Q: The target is an SRPBCC domain-containing protein from Terriglobales: MGTATAPKAQQNLQVLEVVREVEIAASIDIVFETVLEQLGPMLSCGEDAPLLDMKLEAWPGGRWFRDLGNGAGHLWGHVQAIRPPELLELHGPMFMSAAATSHVQFRLQEVDGLTRLDFSHRAMGLIPLELQDGVDVNQGWTNYFAKLRGCVDKRLKP

The starting binder is a nanobody: QVQLVESGGGLVQAGGSLRLSCAASGSIDRFEAMGWYRQAPGKQRELVAAIANNGATHYGDFVKGRFTISRGNAKNTVYLQMNSLSVEDTAVYYCAAEGPGRGINPQIYWGQGTQVTVSS

In silico complex, binder last:
């Protein structure tokens, strides 16, 4: 029997979590519509078309993806649950091209004329090394919510 | 830091051709996509052409087959071949690049722009 080559060291499964609680001075319908808009085309409120377009099919099982043409693209995931204007859940690897997955949840409530948004993003699996410390993922969501507030403000004060 | 350097702009007569070039350098080794935008005076900036890391391309509707984006042999280099130019193509053309997918909001890098002027 020949000598077997030693297997590579096993990679450990990783987890990441980002949680936000935000309050937005707008109706729940405006905020929810803006959440969907800013997950799809990823536009800065009517600014430039994105270099790599992002699409979101807002129904159960709808795709969240980039369609690059010629049979090419990147599936970020699917809508796991949607109940407008209160709930959106997404599931899939998102921007990771790896054996990993995410669950993303937007839960909205209207309280005293304001919208309270409870947000989570949990990822697990063989997360790419450059993402494992969570810095880029956290910063991305910070930027998302800053842009979301700006877009809501523009819709209220055109 | 990341720098995008455009070249190839200038004055051309209607019906003519120009080839724009863009090279990206700096701390990012590979971009997910590169492409071109343009902005004419008094108009919004609009996407002209994009090429993804996997080679897939797409174009703005106004291009109508007249322009072609391609990658160069040098890393992070793209070209825009513009044929059958008309006065409506007069604009500042900007090279753009999208950094690696490391979050929900990818970073877009911009060149300073190169003027293309089409005379009738």
């Amino acid at each position: 029997m020949g000598t077997a080559t030693a297997p590579k060291a096993q990679q450990n499964l990783q987890v990441l979590e980002v949680v936000r609680e935000v309050e937005i001075a707008a109706s729940i319908d405006i905020v929810f519509e803006t959440v969907l808009e800013q997950l799809g085309p990823m536009l800065s409120c009517g600014e430039d078309a994105p270099l790599l377009d992002m699409k979101l099919e807002a129904w159960p099982g709808g795709r969240w993806f980039r369609d690059l043409g010629n049979g090419a693209g990147h599936l970020w995931g699917h809508v796991q649950a949607i109940r407008p204007p209160e709930l959106l859940e997404l599931h899939g690897p998102m921007f990771m091209s790896a054996a990993a997955t995410s669950h993303v949840q937007f839960r909205l409530q209207e309280v005293d004329g304001l919208t309270r948004l409870d947000f989570s993003h949990r990822a697990m699996g063989l997360i790419p090394l450059e993402l494992q410390d969570g810095v880029d993922v956290n910063q991305g969501w910070t930027n998302y919510f800053a842009k979301l507030r700006g877009c809501v403000d523009k819709r209220l004060k055109p | 830091q990341v720098q995008l350097v455009e070249s190839g702009g200038g004055l051309v007569q209607a019906g003519g051709s120009l080839r724009l070039s863009c090279a990206a350098s700096g701390s990012i080794d590979r971009f997910e996509a590169m492409g071109w935008y343009r902005q004419a005076p008094g108009k919004q900036r609009e996407l002209v052409a994009a090429i993804a890391n996997n080679g897939a391309t797409h174009y703005g509707d106004f291009v109508k087959g007249r322009f072609t984006i391609s990658r160069g042999n040098a890393k992070n280099t793209v070209y825009l071949q513009m044929n059958s130019l008309s006065v409506e193509d007069t604009a500042v053309y900007y090279c753009a690049a999208e950094g690696p997918g490391r979050g929900i909001n990818p970073q877009i890098y911009w060149g300073q722009g190169t003027q293309v002027t089409v005379s009738s």

Where do they meet?

A: The target offers a loop running from Asp48 to Leu52, strands bearing Arg66, Leu68 and Trp76, and a helical surface including Asp136, Gly140, Trp141 and Tyr144. Numbering is sequential along each chain, with no antibody scheme. The structures, and every verdict on whether binding rises, falls or holds, are computed rather than measured.

Q: Would I regret ordering the nanobody with Glu98Leu?

A: Not really; predicted binding is about unchanged. This CDR3 glutamate forms a salt bridge with target Arg66 and touches Leu51 and Leu52. Leucine keeps only the Leu52 contact, so the bridge seems dispensable. The start remains the running best.

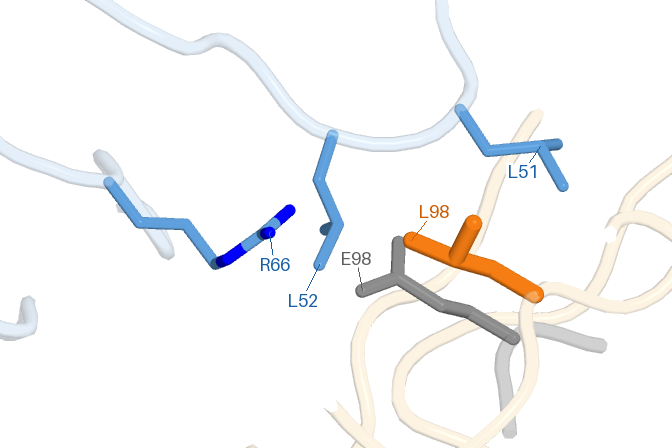
Glu98Leu, with the old side chain gray, the new one orange, and target Leu51, Leu52 and Arg66 blue. Only one of the repeated predictions is pictured each time, with dashes for its possible hydrogen bonds; the discussion ignores those that don't recur across predictions.

Q: Does Arg102Gln leave binding better or worse?

A: Neither; the predictions are about equal. Both side chains reach from CDR3 to rest against target Asp136, and glutamine also meets Gln139. A positive charge appears optional here.

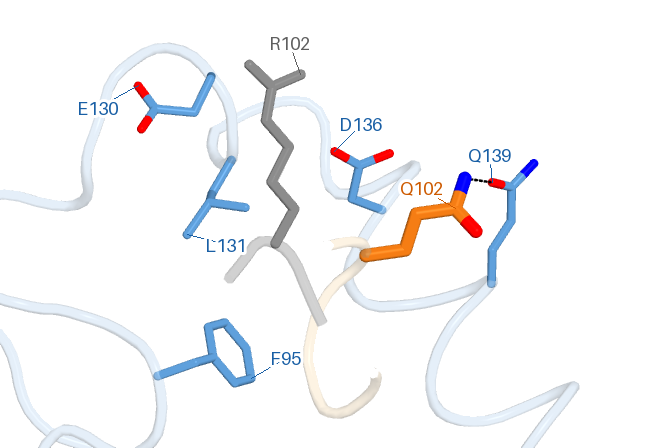
Arg102Gln beside target Glu130, Asp136 and Gln139.

Q: Does the Gly35His variant outperform the running best?

A: No, it is predicted to bind far worse. This CDR1 glycine just grazes target Leu51. Histidine may be too bulky for the space, but the variant has no reliably modelled pose to confirm that.

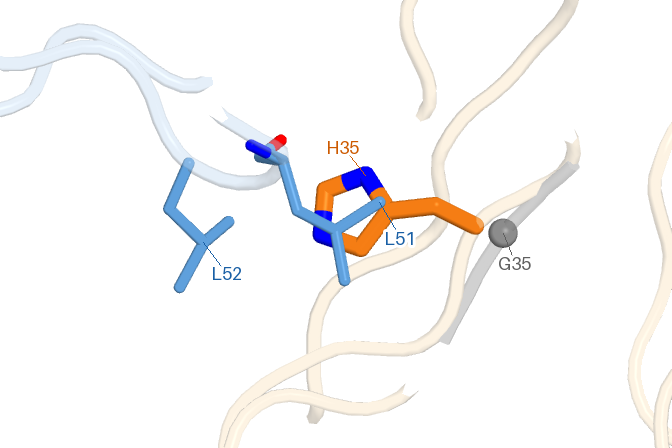
Gly35His laid onto the earlier design's pose, near target Leu51 and Leu52.

Q: Is Gly103Asn a mutation I'd regret?

A: No, it improves predicted binding. Glycine at this CDR3 position only brushes target Trp76, Phe95 and Asp136. Asparagine hydrogen-bonds to the Asp136 backbone and lies against Gly140, plausibly fastening the loop to the helix. Although binder Glu98 loses contact with target Leu52, this becomes the running best.

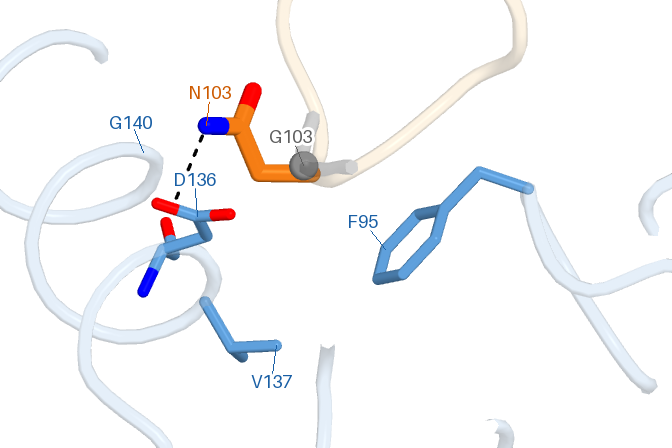
Gly103Asn with target Phe95, Asp136 and Gly140.

Q: Tell me whether adding Glu98Met makes binding better or worse.

A: Neither; modelled binding is similar. Methionine trades the salt bridge to target Arg66 for hydrophobic contact with Leu51 and Leu52, apparently an even exchange. Glu98 stays.

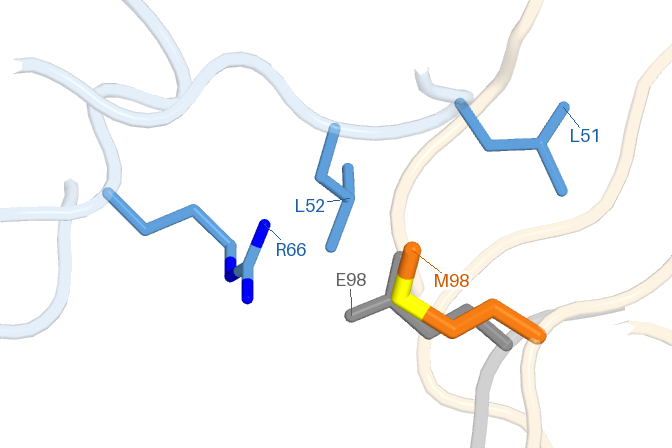
Glu98Met with target Leu51, Leu52 and Arg66.

Q: Is it fair to say Asn103Lys beats the running best?

A: No, its predicted binding falls far short. Lysine gains a salt bridge with target Asp136 but gives up the backbone hydrogen bond and the Gly140 contact. Among other shifts, binder Arg102 leaves target Glu130 and Leu131. Charge pairing seems a poor substitute for asparagine's fit.

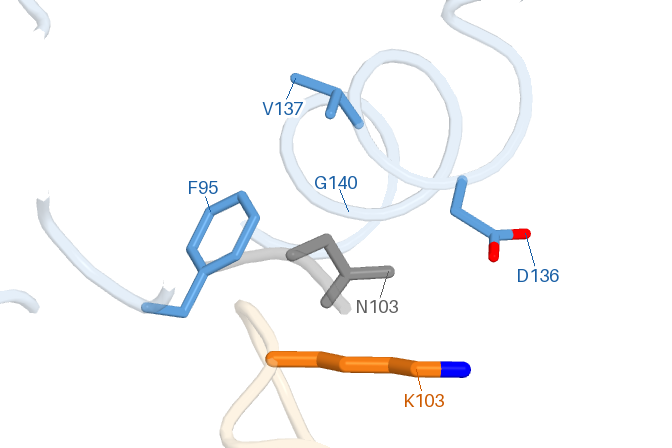
Asn103Lys beside target Asp136, Val137 and Gly140.

Q: Would I be sorry to order Gly101Ser?

A: Not really; computed binding holds level. This CDR3 position skims target Phe95 either way, and serine only grazes Arg66. Binder His58 loses a hydrogen bond to target Leu51, and binder Arg102 its contact with target Leu131, without evident cost. Gly101 stays.

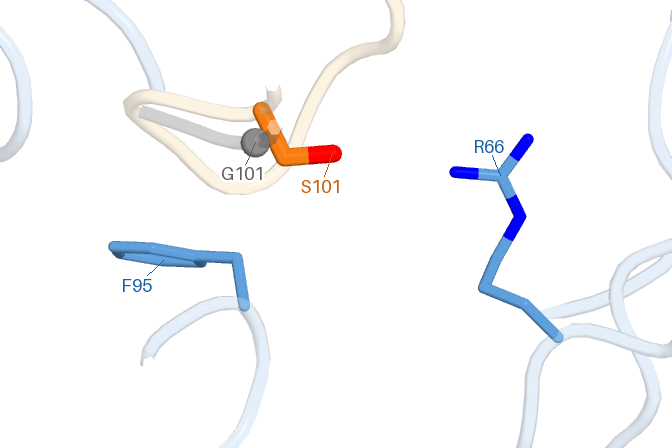
Gly101Ser near target Arg66 and Phe95.

Q: Is binding better or worse with Ile108Tyr?

A: Better, by prediction. This CDR3 isoleucine scarcely reaches target Leu51. Tyrosine packs against Leu43 and Leu51 and hydrogen-bonds to the Leu51 backbone. A ring tipped with a hydroxyl probably suits a loop offering both greasy side chains and exposed backbone. The mutation is carried forward.

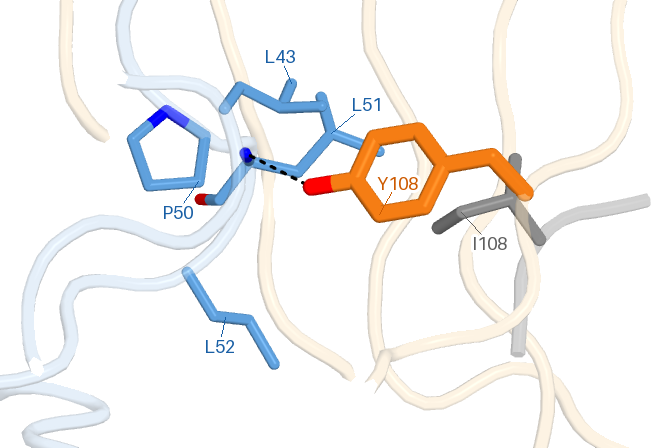
Ile108Tyr with target Leu43, Pro50 and Leu51.

Q: Does Ala56Asn outperform that design?

A: Yes, it is predicted to bind better. In CDR2, alanine rests on target Gly69, whereas asparagine hydrogen-bonds to Asn70 and the Leu68 backbone. That apparently outweighs the hydrogen bond lost between binder Asn54 and the target's Gly69 backbone. Asn56 joins the running best.

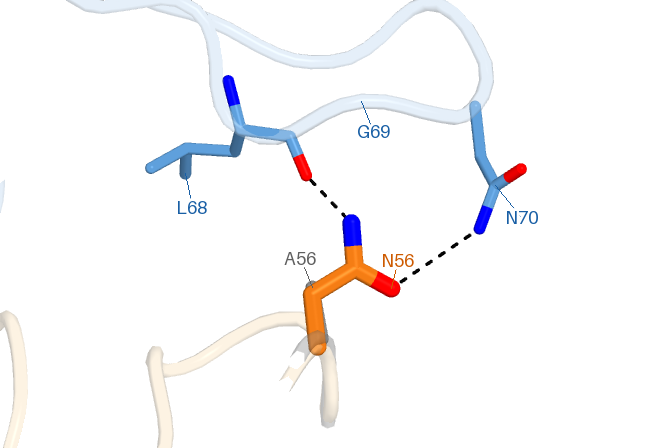
Ala56Asn beside target Leu68, Gly69 and Asn70.

Q: Would I regret Asn54Asp?

A: Probably; predicted binding gets worse. This CDR2 asparagine sits against target Leu68, and aspartate hardly touches it. The two are similar in size, so the likely problem is a charge beside a hydrophobic side chain.

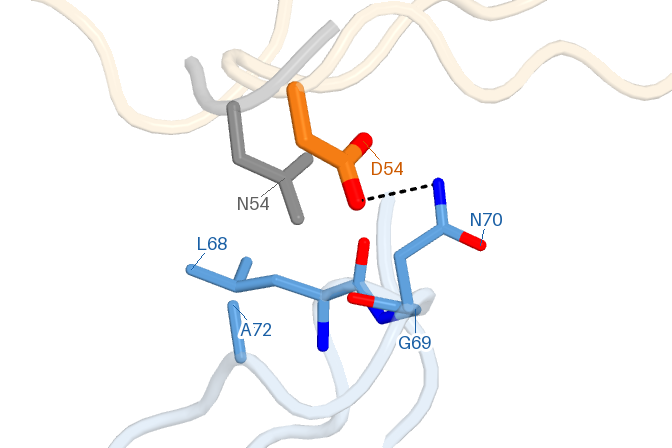
Asn54Asp near target Leu68, Asn70 and Ala72.

Q: Tell me whether Tyr108Ile helps or hurts.

A: It hurts modelled binding. Restoring isoleucine removes the hydrogen bond to target Leu51 and most of the packing there, which supports keeping tyrosine.

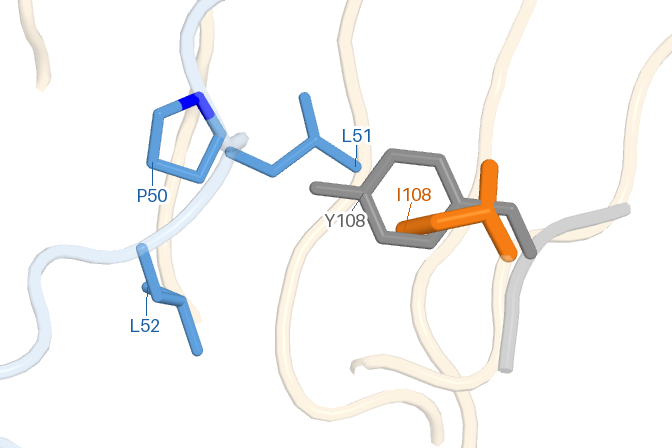
Tyr108Ile with target Pro50, Leu51 and Leu52.

Q: Can I say Ala50Glu outdoes the running best?

A: No, it is expected to bind far worse. This small CDR2 residue nestles against target Leu51, while glutamate finds no lasting contact. Framework residues Tyr37 and Arg45 also lose their hold on target Asp48, suggesting that a long, charged side chain unsettles the fit around this loop.

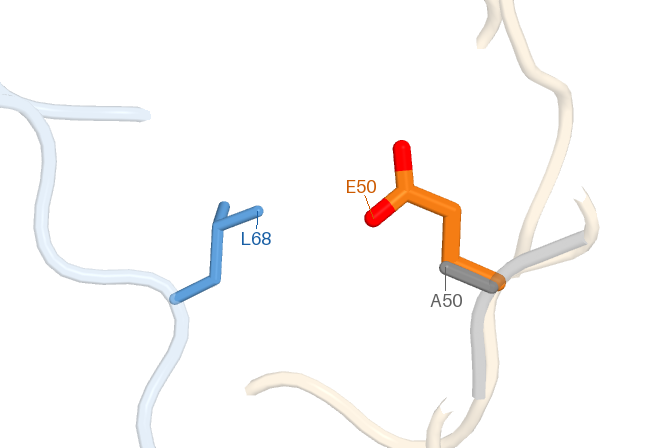
Ala50Glu near target Leu68, with the old binder laid onto the new pose.

Q: Is Asn103Leu an order I'd regret?

A: Probably; predicted binding drops sharply. Leucine touches target Asp136, but its side chain cannot hydrogen-bond, and the Gly140 contact goes. Binder Asn105 also loses its bond to the target's Gly140 backbone. Roughly matching asparagine's size is apparently not enough.

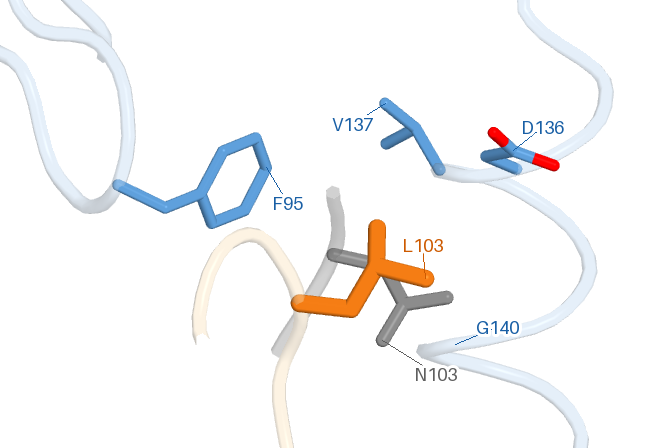
Asn103Leu with target Phe95, Asp136 and Gly140.

Q: Does Arg102Gly leave binding stronger or weaker?

A: Far weaker, as computed. In the running best, arginine lies against target Glu130 and forms a salt bridge with Asp136. Glycine loses both, and binder Ile104 shifts from target Trp64 and Trp76 toward Met94 and Phe95. Since glutamine is tolerated in the starting design, lost packing or a floppier loop may matter more than lost charge.

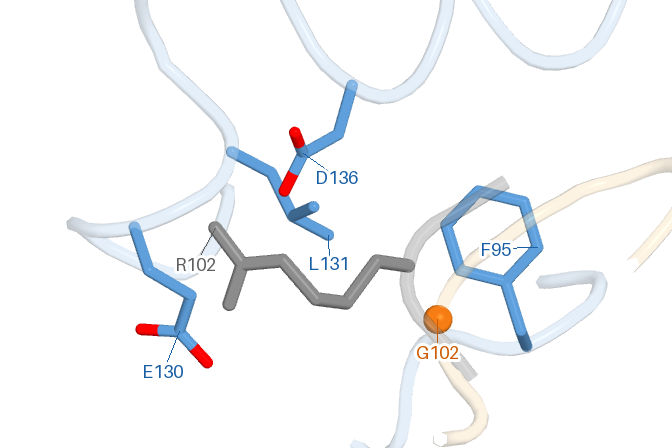
Arg102Gly beside target Glu130, Leu131 and Asp136.

Q: Does Asn54Thr outperform the running best?

A: No, the predictions are on par. Threonine preserves the contact with target Leu68, consistent with this spot preferring a neutral residue to aspartate. Asn54 stays.

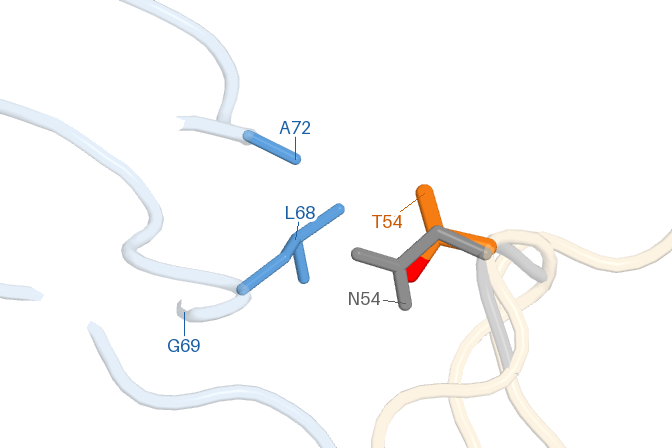
Asn54Thr near target Leu68, Gly69 and Ala72.

Q: Would I regret ordering Asn103Gly?

A: Probably; modelled binding gets much worse. Returning to glycine removes the backbone hydrogen bond to target Asp136 and the contact with Gly140. Binder Ile104 also leaves target Tyr144, so asparagine may help position its neighbour.

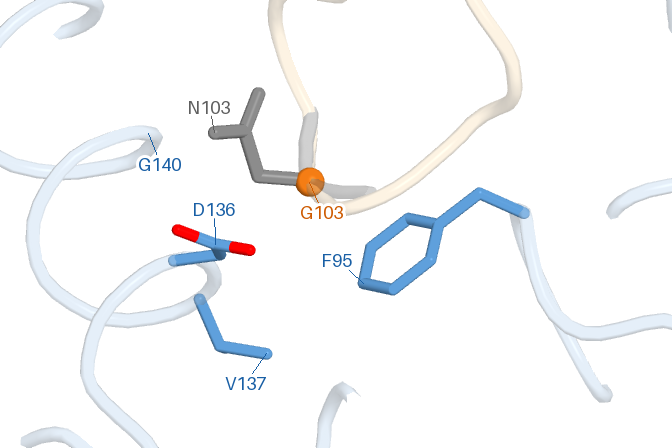
Asn103Gly with target Phe95, Asp136 and Gly140.

Q: Is binding better or worse with Glu32Thr?

A: Far worse, according to the prediction. Both side chains at this CDR1 position merely brush target Leu52, so the contacts do not explain the drop.

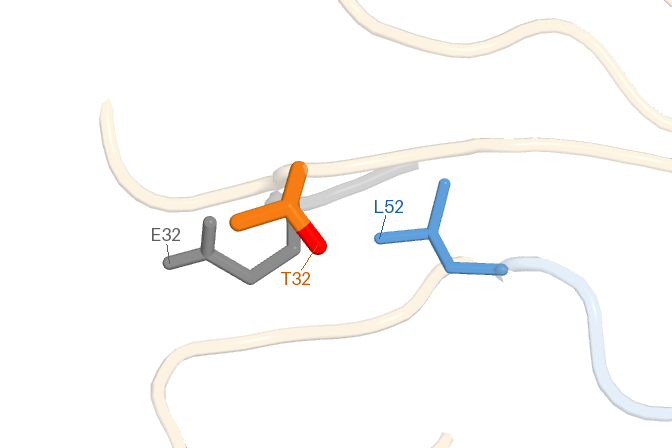
Glu32Thr near target Leu52.

Q: Which variant is best overall?

A: The one combining Ala56Asn, Gly103Asn and Ile108Tyr. It is predicted to bind far better than the start, and its interface is modelled with confidence. Its sequence is: QVQLVESGGGLVQAGGSLRLSCAASGSIDRFEAMGWYRQAPGKQRELVAAIANNGNTHYGDFVKGRFTISRGNAKNTVYLQMNSLSVEDTAVYYCAAEGPGRNINPQYYWGQGTQVTVSS

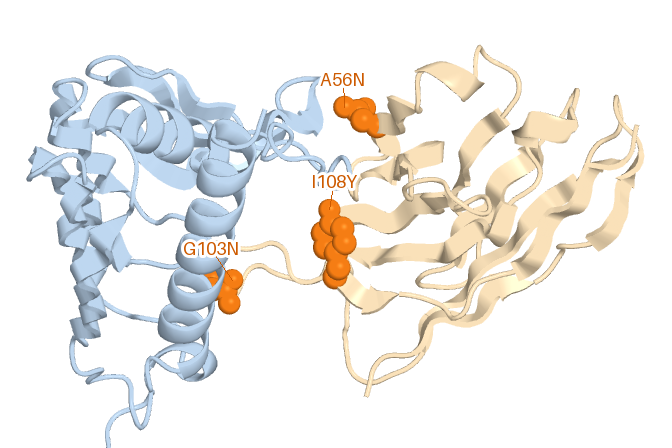
The final complex, with the target pale blue, the binder pale orange, and the side chains from Ala56Asn, Gly103Asn and Ile108Tyr as orange spheres.

Q: What does this target want from a binder?

A: The predictions favor side chains that hydrogen-bond to its backbone: binder Asn103 to target Asp136, Tyr108 to target Leu51, and Asn56 to target Leu68. Position 103 looks especially selective, since glycine, leucine and lysine all fall short.

Hydrophobic packing accompanies those bonds. Binder Ile104 sits among target Trp64, Trp76, Trp141 and Tyr144, while binder Ala33, Tyr37 and Ala50 gather around target Leu51. Binder Arg45 adds a salt bridge to target Asp48. Of these, only Ala50 is tested by a variant.

The predictions also favor small residues at binder positions 35 and 50, a neutral one at 54 and a long polar one at 102, while 98 and 101 tolerate the mutations tried. They argue against crowding target Leu51 from positions 35 or 50, putting a negative charge at 54, stripping the side chain from 102 or 103, and replacing Glu32 with threonine.